The target is a LysM domain-containing protein from Paenibacillus, possibly just one domain of it, and the binder is a nanobody.

Target sequence: MIMLMKHRVSIYALIVFTLLSVVIWRNGQSDFNNVQWEQYVVGSGDTLWSIAKMSNVEEDTRDIIAVMQDHNDMKSVDLHPGDVVLYPVSK

Starting nanobody: EVKLVESGGGLVQPGGSLRLSCAASGSVSSLLDMGWYRQTPGKQRDLVADISRRGYTYYGDSVKGRFTISRDNTKNTVYLQMNSLKPEDTAVYYCYGDRRGYPPYWGQGTQVTVSS

Predicted structure:
């Protein structure tokens, strides 16, 4: 009886800790819900990094690059002059 | 306002090493990327290295493999370890701090000279 009650308290503490960890993790997530996507024609010497730096979205450069790769359905990191890449711009 | 102060420049022989530091003060919470550009007389500033707040690094092609950028967010300081220095690395090195949607902050620059 007492062992079962202590076990239930530990379960609630684990559940609360898990919920708090998820809330903290979600609050640290980048926010791209309110962006427009602009076209850019790749020039000689352009990279995903240089195109991501054109974005005015206040998110980490790592996250901007990842969202660009996903939105553009990129299968490789190779960019060729004349390619069209979409990059995020905050409204 | 943010103030950027570079240190660590100087004269070094080819093949040598230097470590640059750039300390940010003021409203440092507005900074996202920090990094280094360099400029030789008569040329545009060239990217040397960039590091995001979460540690994503990007290097200019001419320094990749020789230079390492790092960042201490608790001290708001960015470092550039420069190894295997060449005479072509001679330039004024500028620290910068990026703000999305606004011009970046720039330091005053520190001279690096690689010569025998």
């Amino acid at each position: 009886m007492i062992m079962l009650m202590k076990h239930r308290v530990s379960i609630y503490a684990l559940i609360v800790f898990t919920l708090l960890s998820v809330v903290i993790w979600r609050n640290g997530q980048s926010d791209f819900n309110n962006v427009q996507w602009e076209q850019y024609v790749v020039g000689s010497g352009d990279t995903l990094w240089s195109i991501a730096k054109m974005s005015n979205v206040e998110e980490d450069t790592r996250d901007i690059i990842a969202v660009m790769q996903d939105h553009n359905d990129m299968k490789s990191v190779d960019l060729h002059p004349g390619d069209v890449v979409l990059y995020p711009v905050s409204k | 306002e943010v103030k950027l102060v570079e240190s660590g420049g100087g004269l070094v022989q080819p093949g040598g090493s230097l470590r640059l530091s750039c300390a940010a003060s003021g409203s440092v919470s507005s900074l996202l990327d920090m990094g280094w550009y360099r400029q030789t007389p008569g040329k545009q500033r060239d990217l040397v290295a960039d590091i995001s707040r979460r540690g994503y690094t990007y290097y200019g092609d001419s320094v990749k493999g020789r230079f390492t950028i790092s960042r201490d967010n608790t001290k708001n300081t960015v470092y550039l370890q420069m190894n295997s220095l060449k005479p072509e690395d001679t330039a004024v090195y500028y620290c910068y701090g990026d703000r999305r949607g606004y011009p970046p902050y720039w330091g005053q620059g520190t001279q690096v000279t690689v010569s025998s």

The target site includes helical residues Trp49, Lys53 and Thr61 through Ile65, together with loop residues Thr47 and Ser55 through Asp60. Numbering is sequential along each chain, not by an antibody scheme. All structures and binding outcomes here are computed, and none has been measured. Each variant is made from, and compared with, the best design so far, called the parent sequence. Edited residues always belong to the binder, and their contact partners to the target.

Problem: In CDR1, Leu32 packs against target Glu58. In CDR2, Arg54 salt-bridges to Asp63 and makes backbone hydrogen bonds with Asp60 and Arg62. What follows from Leu32→Asp with Arg54→Lys?

Solution: The modelled interface deteriorates sharply, and no reliable pose emerges. Lysine keeps the positive charge, whereas Asp32 may repel Glu58, though the edits are not tested separately.

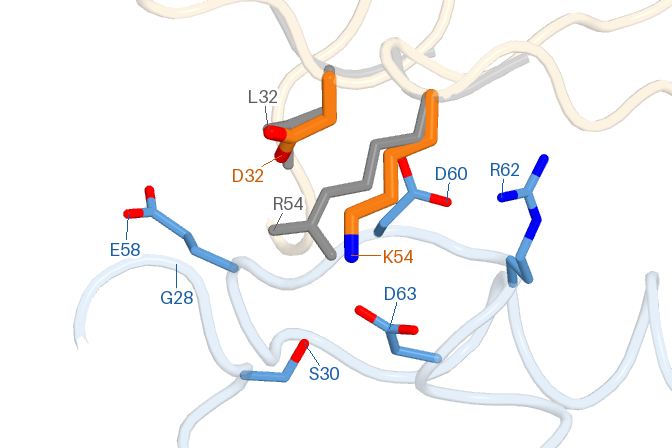
Leu32→Asp and Arg54→Lys on the parent's pose near target Glu58 and Asp63, with old side chains gray, new ones orange and target residues blue. Throughout, dashed lines are the polar contacts of just the one model drawn; the description keeps to bonds found in a majority of the models.

Problem: What if the same residues, facing Glu58 and the Asp60–Asp63 stretch, become Leu32→Pro and Arg54→Trp?

Solution: The modelled interface is much poorer, with no dependable placement. Proline may distort CDR1, and tryptophan cannot form a salt bridge with Asp63. Either could contribute.

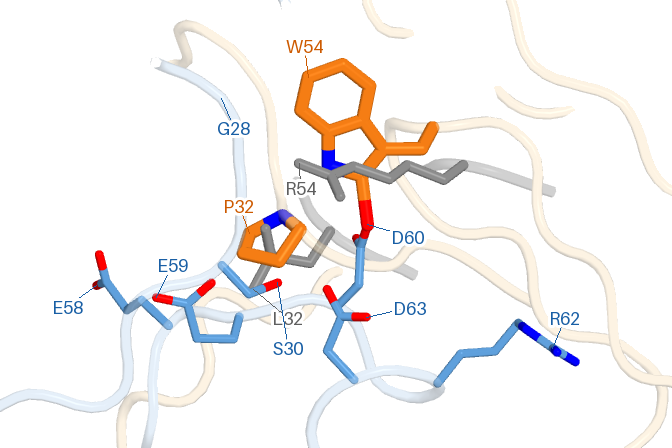
Leu32→Pro and Arg54→Trp near target Glu58, Asp60 and Asp63.

Problem: Arg100 in CDR3 lies along target Asn56, Val57 and Glu58, hydrogen-bonding to Thr61 and the backbone of Val57 and Glu59. It also sits near the like-charged Lys53. How does Arg100→Tyr fare?

Solution: This edit alone makes the modelled interface deteriorate severely, leaving the pose uncertain. Arginine's several hydrogen-bond donors probably suit this acidic loop well enough to outweigh any repulsion from Lys53.

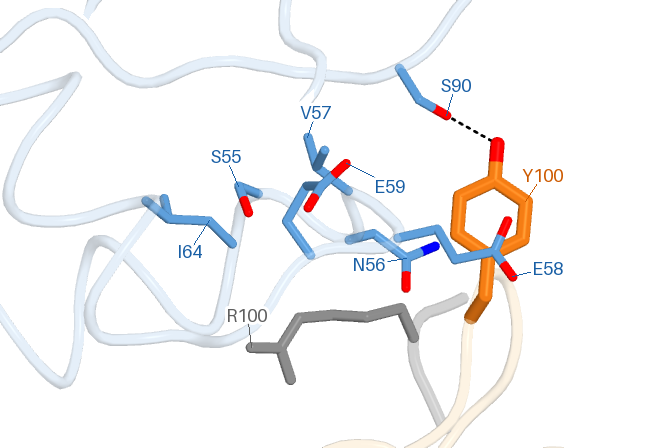
Arg100→Tyr beside target Asn56, Val57, Glu58 and Glu59.

Problem: Asp50 in CDR2 rests against target Trp49 and forms a salt bridge with Lys53. What does Asp50→Tyr do?

Solution: A large deterioration follows, and the model cannot settle on a pose. The ring's bulk or the lost charge may be responsible.

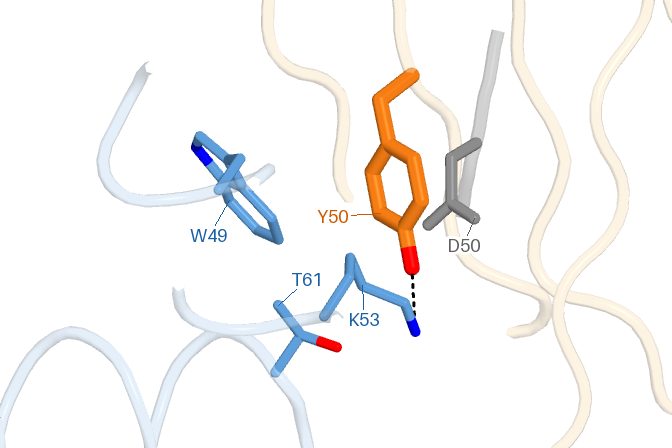
Asp50→Tyr with target Trp49, Lys53 and Thr61.

Problem: How does Asp50→Thr behave against the same Trp49 and Lys53?

Solution: Again the modelled interface deteriorates steeply and has no trustworthy pose. Since a small neutral residue fares as poorly as a large one, the negative charge facing Lys53 is probably what matters.

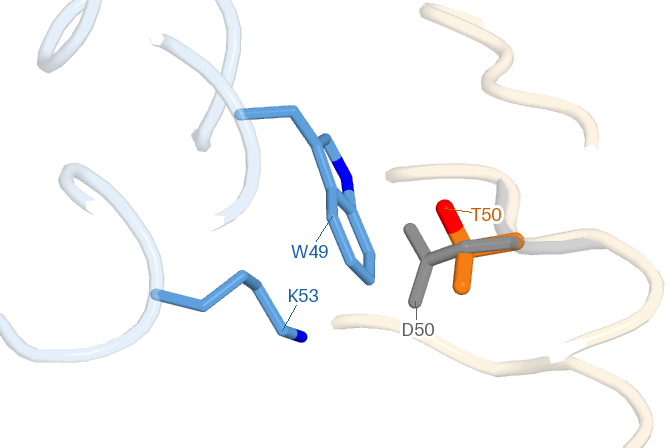
Asp50→Thr on the parent's pose, beside target Trp49 and Lys53.

Problem: Tyr56 in CDR2 packs against target Trp49, Arg62 and Ile65, while Arg54 pairs with Asp63 and Arg100 lines the Asn56–Glu59 loop. What comes of Arg54→Asn, Tyr56→Trp and Arg100→Leu?

Solution: The modelled interface deteriorates greatly, with no convincing arrangement. Removing two positive charges from an acidic surface is a plausible cause, but the larger ring may also interfere.

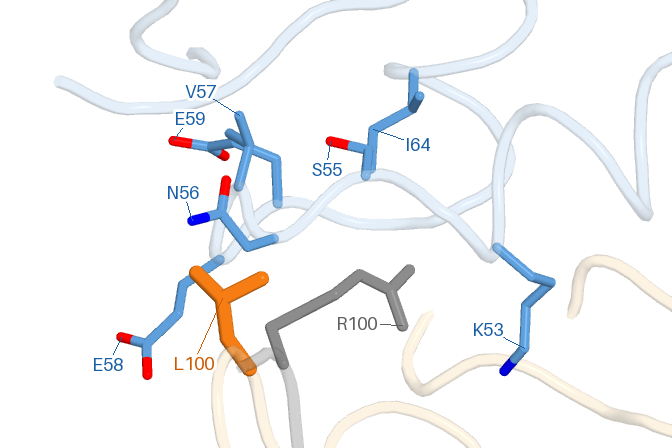
Arg100→Leu on the parent's pose, along target Asn56 through Glu59.

Problem: In CDR3, Asp98 salt-bridges to target Lys53, Tyr96 grazes Trp49, and Gly101 brushes Asn56. What is the effect of Tyr96→Lys, Asp98→Leu and Gly101→Ala?

Solution: The result is a far weaker modelled interface, without a reliable pose. Leucine cannot pair with Lys53, which is a likely cost, although the other edits could reshape the loop.

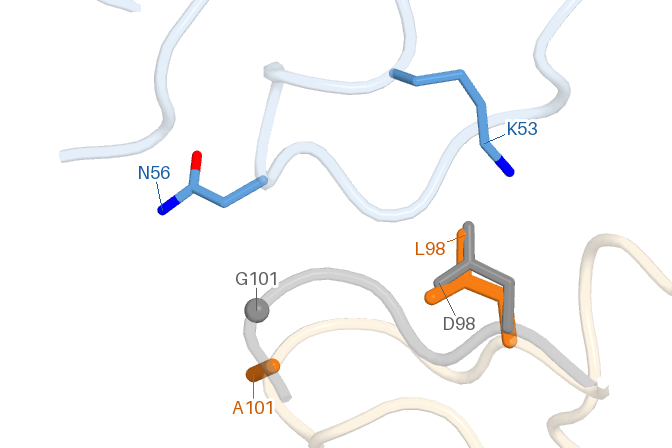
Asp98→Leu and Gly101→Ala on the parent's pose, near target Lys53 and Asn56.

Problem: Tyr102 in CDR3 has no persistent contact with the target. What happens with Tyr102→Arg?

Solution: The modelled interface improves, and this variant becomes the parent sequence. Arg102 forms a salt bridge with target Glu58. The gain probably comes from reaching an acidic side chain without giving up an established contact.

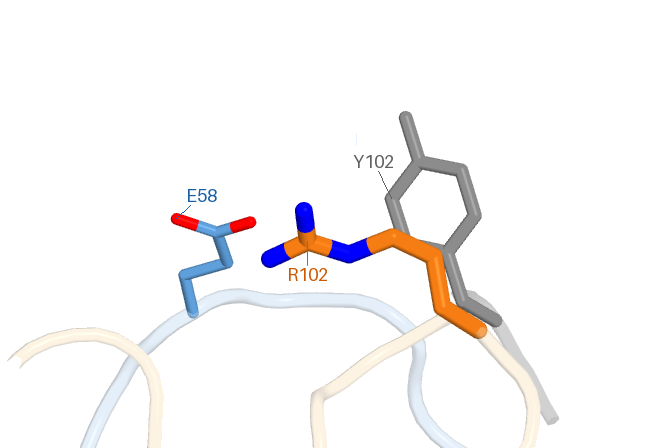
Tyr102→Arg with target Glu58.

Problem: In CDR2, Gly55 makes no lasting target contact, and Tyr58 packs against Thr47 and Trp49. How do Gly55→Ala and Tyr58→Phe compare with the parent sequence?

Solution: Together they improve the modelled interface, and both are carried forward. Phe58 keeps the same packing, suggesting that the hydroxyl is dispensable, while Ala55 stays clear of the target. The contacts do not explain the gain or show which edit supplies it.

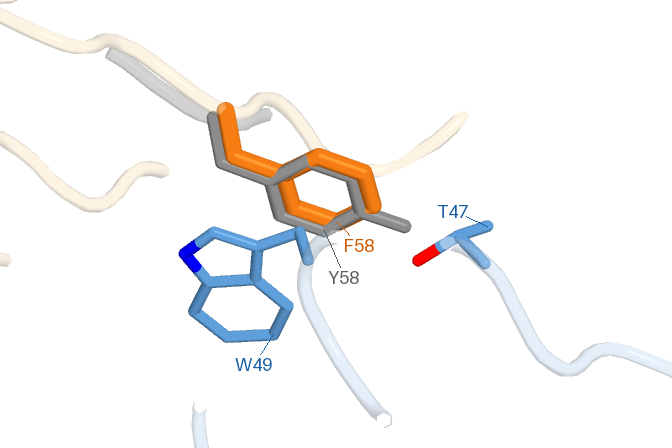
Tyr58→Phe against target Thr47 and Trp49.

Problem: Neither Ser30 nor Leu31 in CDR1 touches the target consistently. What results from Ser30→Glu with Leu31→Ile?

Solution: The modelled interface deteriorates markedly. The new residues also lack steady target contacts, so any explanation is indirect, perhaps a change in loop shape.

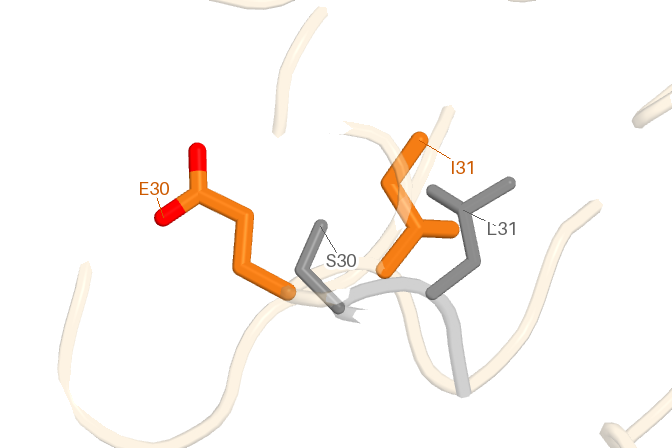
Ser30→Glu and Leu31→Ile, with no target residue close enough to draw.

Problem: Arg54 now pairs with target Asp63, makes a backbone hydrogen bond with Asp60 and lies near the like-charged Arg62. Tyr56 still covers Trp49, Arg62 and Ile65. What about Arg54→Gln with Tyr56→Leu?

Solution: A sharp deterioration leaves the modelled pose unresolved. The variant gives up both a salt bridge and a broad aromatic face, and either loss could matter.

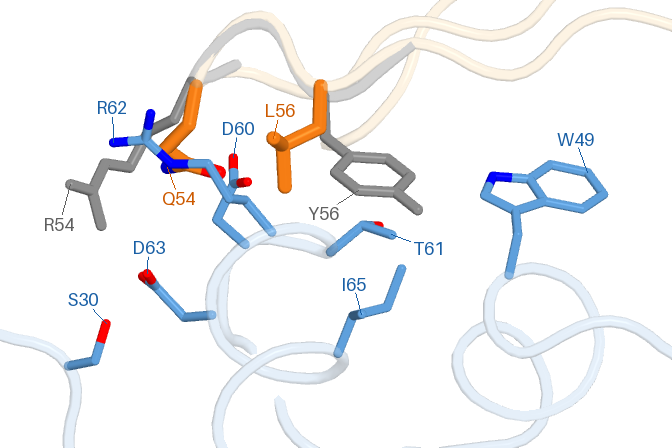
Arg54→Gln and Tyr56→Leu on the parent's pose, near target Trp49, Arg62, Asp63 and Ile65.

Problem: Asp33 in CDR1 salt-bridges to target Lys53 and hydrogen-bonds to Thr61. Arg53 in CDR2 makes a backbone hydrogen bond with Asp60. How do Asp33→Thr and Arg53→Trp fare?

Solution: The modelled interface deteriorates heavily, with no dependable pose. A backbone bond can in principle survive substitution, so suspicion falls on the lost Asp33 charge, though tryptophan's bulk is not ruled out.

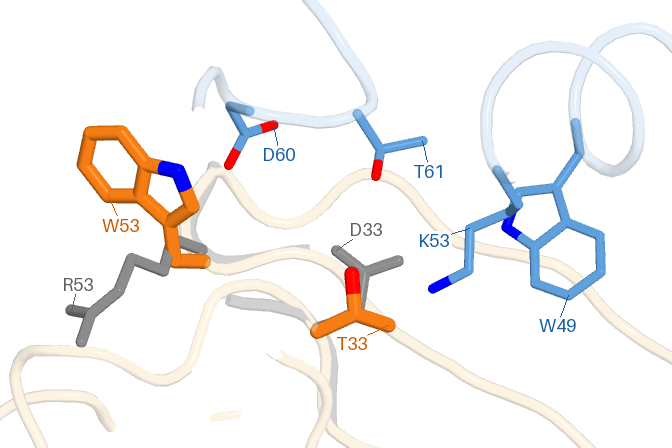
Asp33→Thr and Arg53→Trp on the parent's pose, near target Lys53, Asp60 and Thr61.

Problem: Asp33 and Asp98 both pair with target Lys53, and Tyr56 lies on Trp49, Arg62 and Ile65. What do Asp33→Lys, Tyr56→Trp and Asp98→Gln produce?

Solution: They produce a much worse modelled interface and no credible placement. Lys53 loses two acidic partners and may face a positive charge instead. The contribution of Trp56 cannot be separated out.

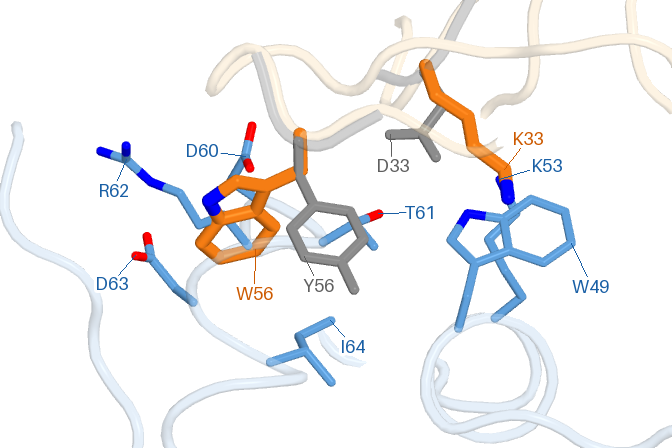
Asp33→Lys and Tyr56→Trp on the parent's pose, near target Trp49, Lys53 and Arg62.

Problem: Asp50 contacts target Trp49 and Lys53, Phe58 packs on Thr47 and Trp49, and Arg100 follows the Asn56–Glu59 loop. What is the outcome of Asp50→Phe, Phe58→Ile and Arg100→Met?

Solution: The modelled interface deteriorates drastically, and the pose becomes uncertain. This fits the single edits at positions 50 and 100, where losing the charge seems costly. Little can be concluded about Ile58.

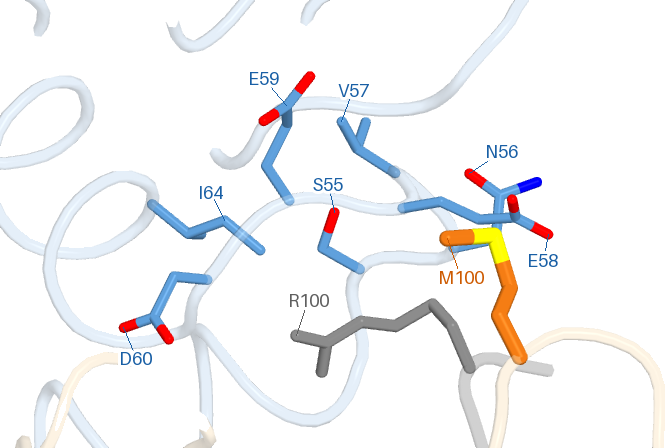
Arg100→Met on the parent's pose, along target Asn56 through Asp60.

Problem: Tyr56 packs against target Trp49, Arg62 and Ile65. What does Tyr56→Asp do by itself?

Solution: The deterioration is large, with no reliable modelled pose. Aspartate might seem a match for Arg62, but this patch probably needs a ring to cover its nonpolar surfaces.

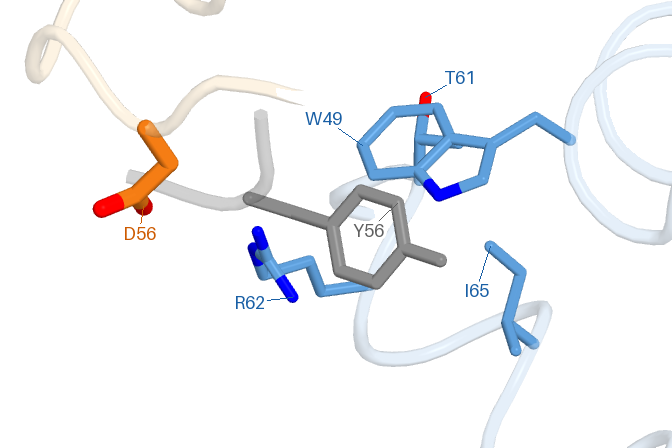
Tyr56→Asp among target Trp49, Arg62 and Ile65.

Problem: Asp33 contacts target Lys53 and Thr61, Arg54 pairs with Asp63, and Phe58 rests on Thr47 and Trp49. What follows from Asp33→Trp, Arg54→Glu and Phe58→Met?

Solution: The modelled interface deteriorates severely and lacks a settled pose. Glu54 would bring negative charge close to Asp60 and Asp63, and Lys53 loses a partner, but no one edit can be blamed.

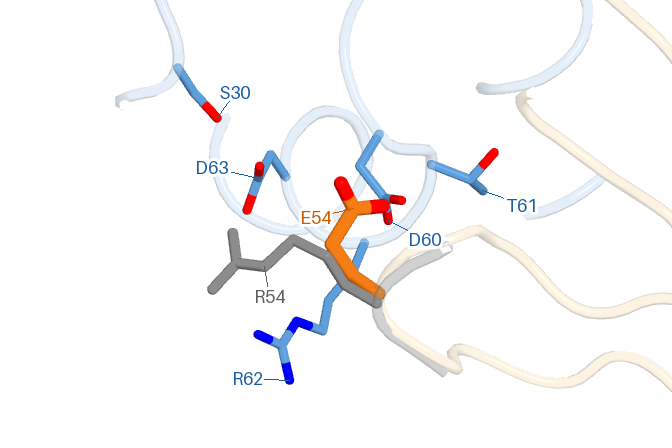
Arg54→Glu on the parent's pose, near target Asp60, Arg62 and Asp63.

Problem: Leu31 has no stable contact with the target. How does Leu31→Ile fare alone?

Solution: Even this small edit makes the modelled interface deteriorate sharply. Ile31 makes no steady target contact either, so contacts offer no explanation; branching next to the backbone may disturb CDR1. The edit is enough to account for the earlier result with Ser30→Glu.

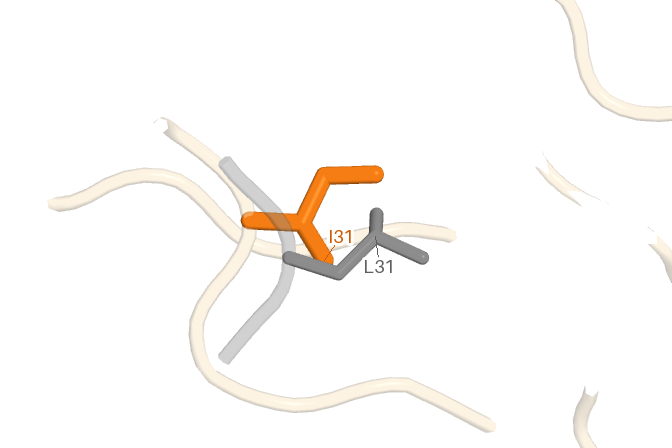
Leu31→Ile, with no target residue near enough to show.

Problem: In the current parent sequence, Ser30 and Leu32 have no steady target contacts, while Arg54 engages Asp60, Arg62 and Asp63. What comes of Ser30→Glu, Leu32→His and Arg54→Lys?

Solution: The modelled interface improves, and all three edits are kept. His32 packs against target Glu58 and hydrogen-bonds to it. Lys54 retains the Asp63 salt bridge and makes backbone hydrogen bonds with both Asp60 and Arg62, while Glu30 has no lasting contact. The new bonds may explain the gain, though no edit is isolated. Lys54 is evidently tolerated here, which points toward Asp32 as the problem in the first variant.

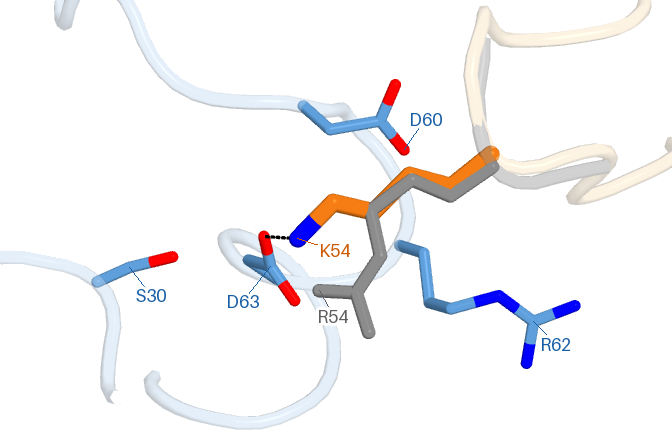
Arg54→Lys beside target Asp60, Arg62 and Asp63.

This last variant is the best overall, carrying Ser30→Glu, Leu32→His, Arg54→Lys, Gly55→Ala, Tyr58→Phe and Tyr102→Arg. Its modelled interface is far better than the starting one, though predicted with only moderate confidence.

Final nanobody: EVKLVESGGGLVQPGGSLRLSCAASGSVSELHDMGWYRQTPGKQRDLVADISRKAYTFYGDSVKGRFTISRDNTKNTVYLQMNSLKPEDTAVYYCYGDRRGRPPYWGQGTQVTVSS

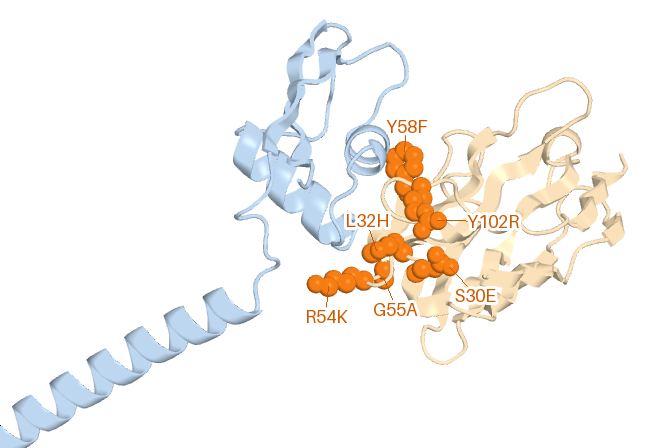
The final complex, with the target pale blue, the binder pale orange and side chains that differ from the start as orange spheres.

The predictions favor a binder that matches this target's charges locally. Target Lys53 is met by binder Asp33, Asp50 and Asp98, with the most direct evidence for Asp50. The target's Asn56–Glu59 loop favors Arg100, and its Asp63 suits a positive residue at binder position 54, while binder positions 52 to 54 hydrogen-bond to Asp60. Target Glu58 offers a further foothold for hydrogen-bond donors or positive charges, such as His32 or Arg102, although the Arg102 salt bridge is not among the final model's contacts.

Around target Trp49, the predictions favor aromatic packing from binder Tyr56 and Phe58, supported by framework Leu47. They disfavor neutralizing or reversing the paired charges, replacing Tyr56 with aspartate and, less certainly, placing acidic residues at binder positions 32 or 54. They also favor keeping Leu31 rather than isoleucine, even though it makes no steady contact with the target.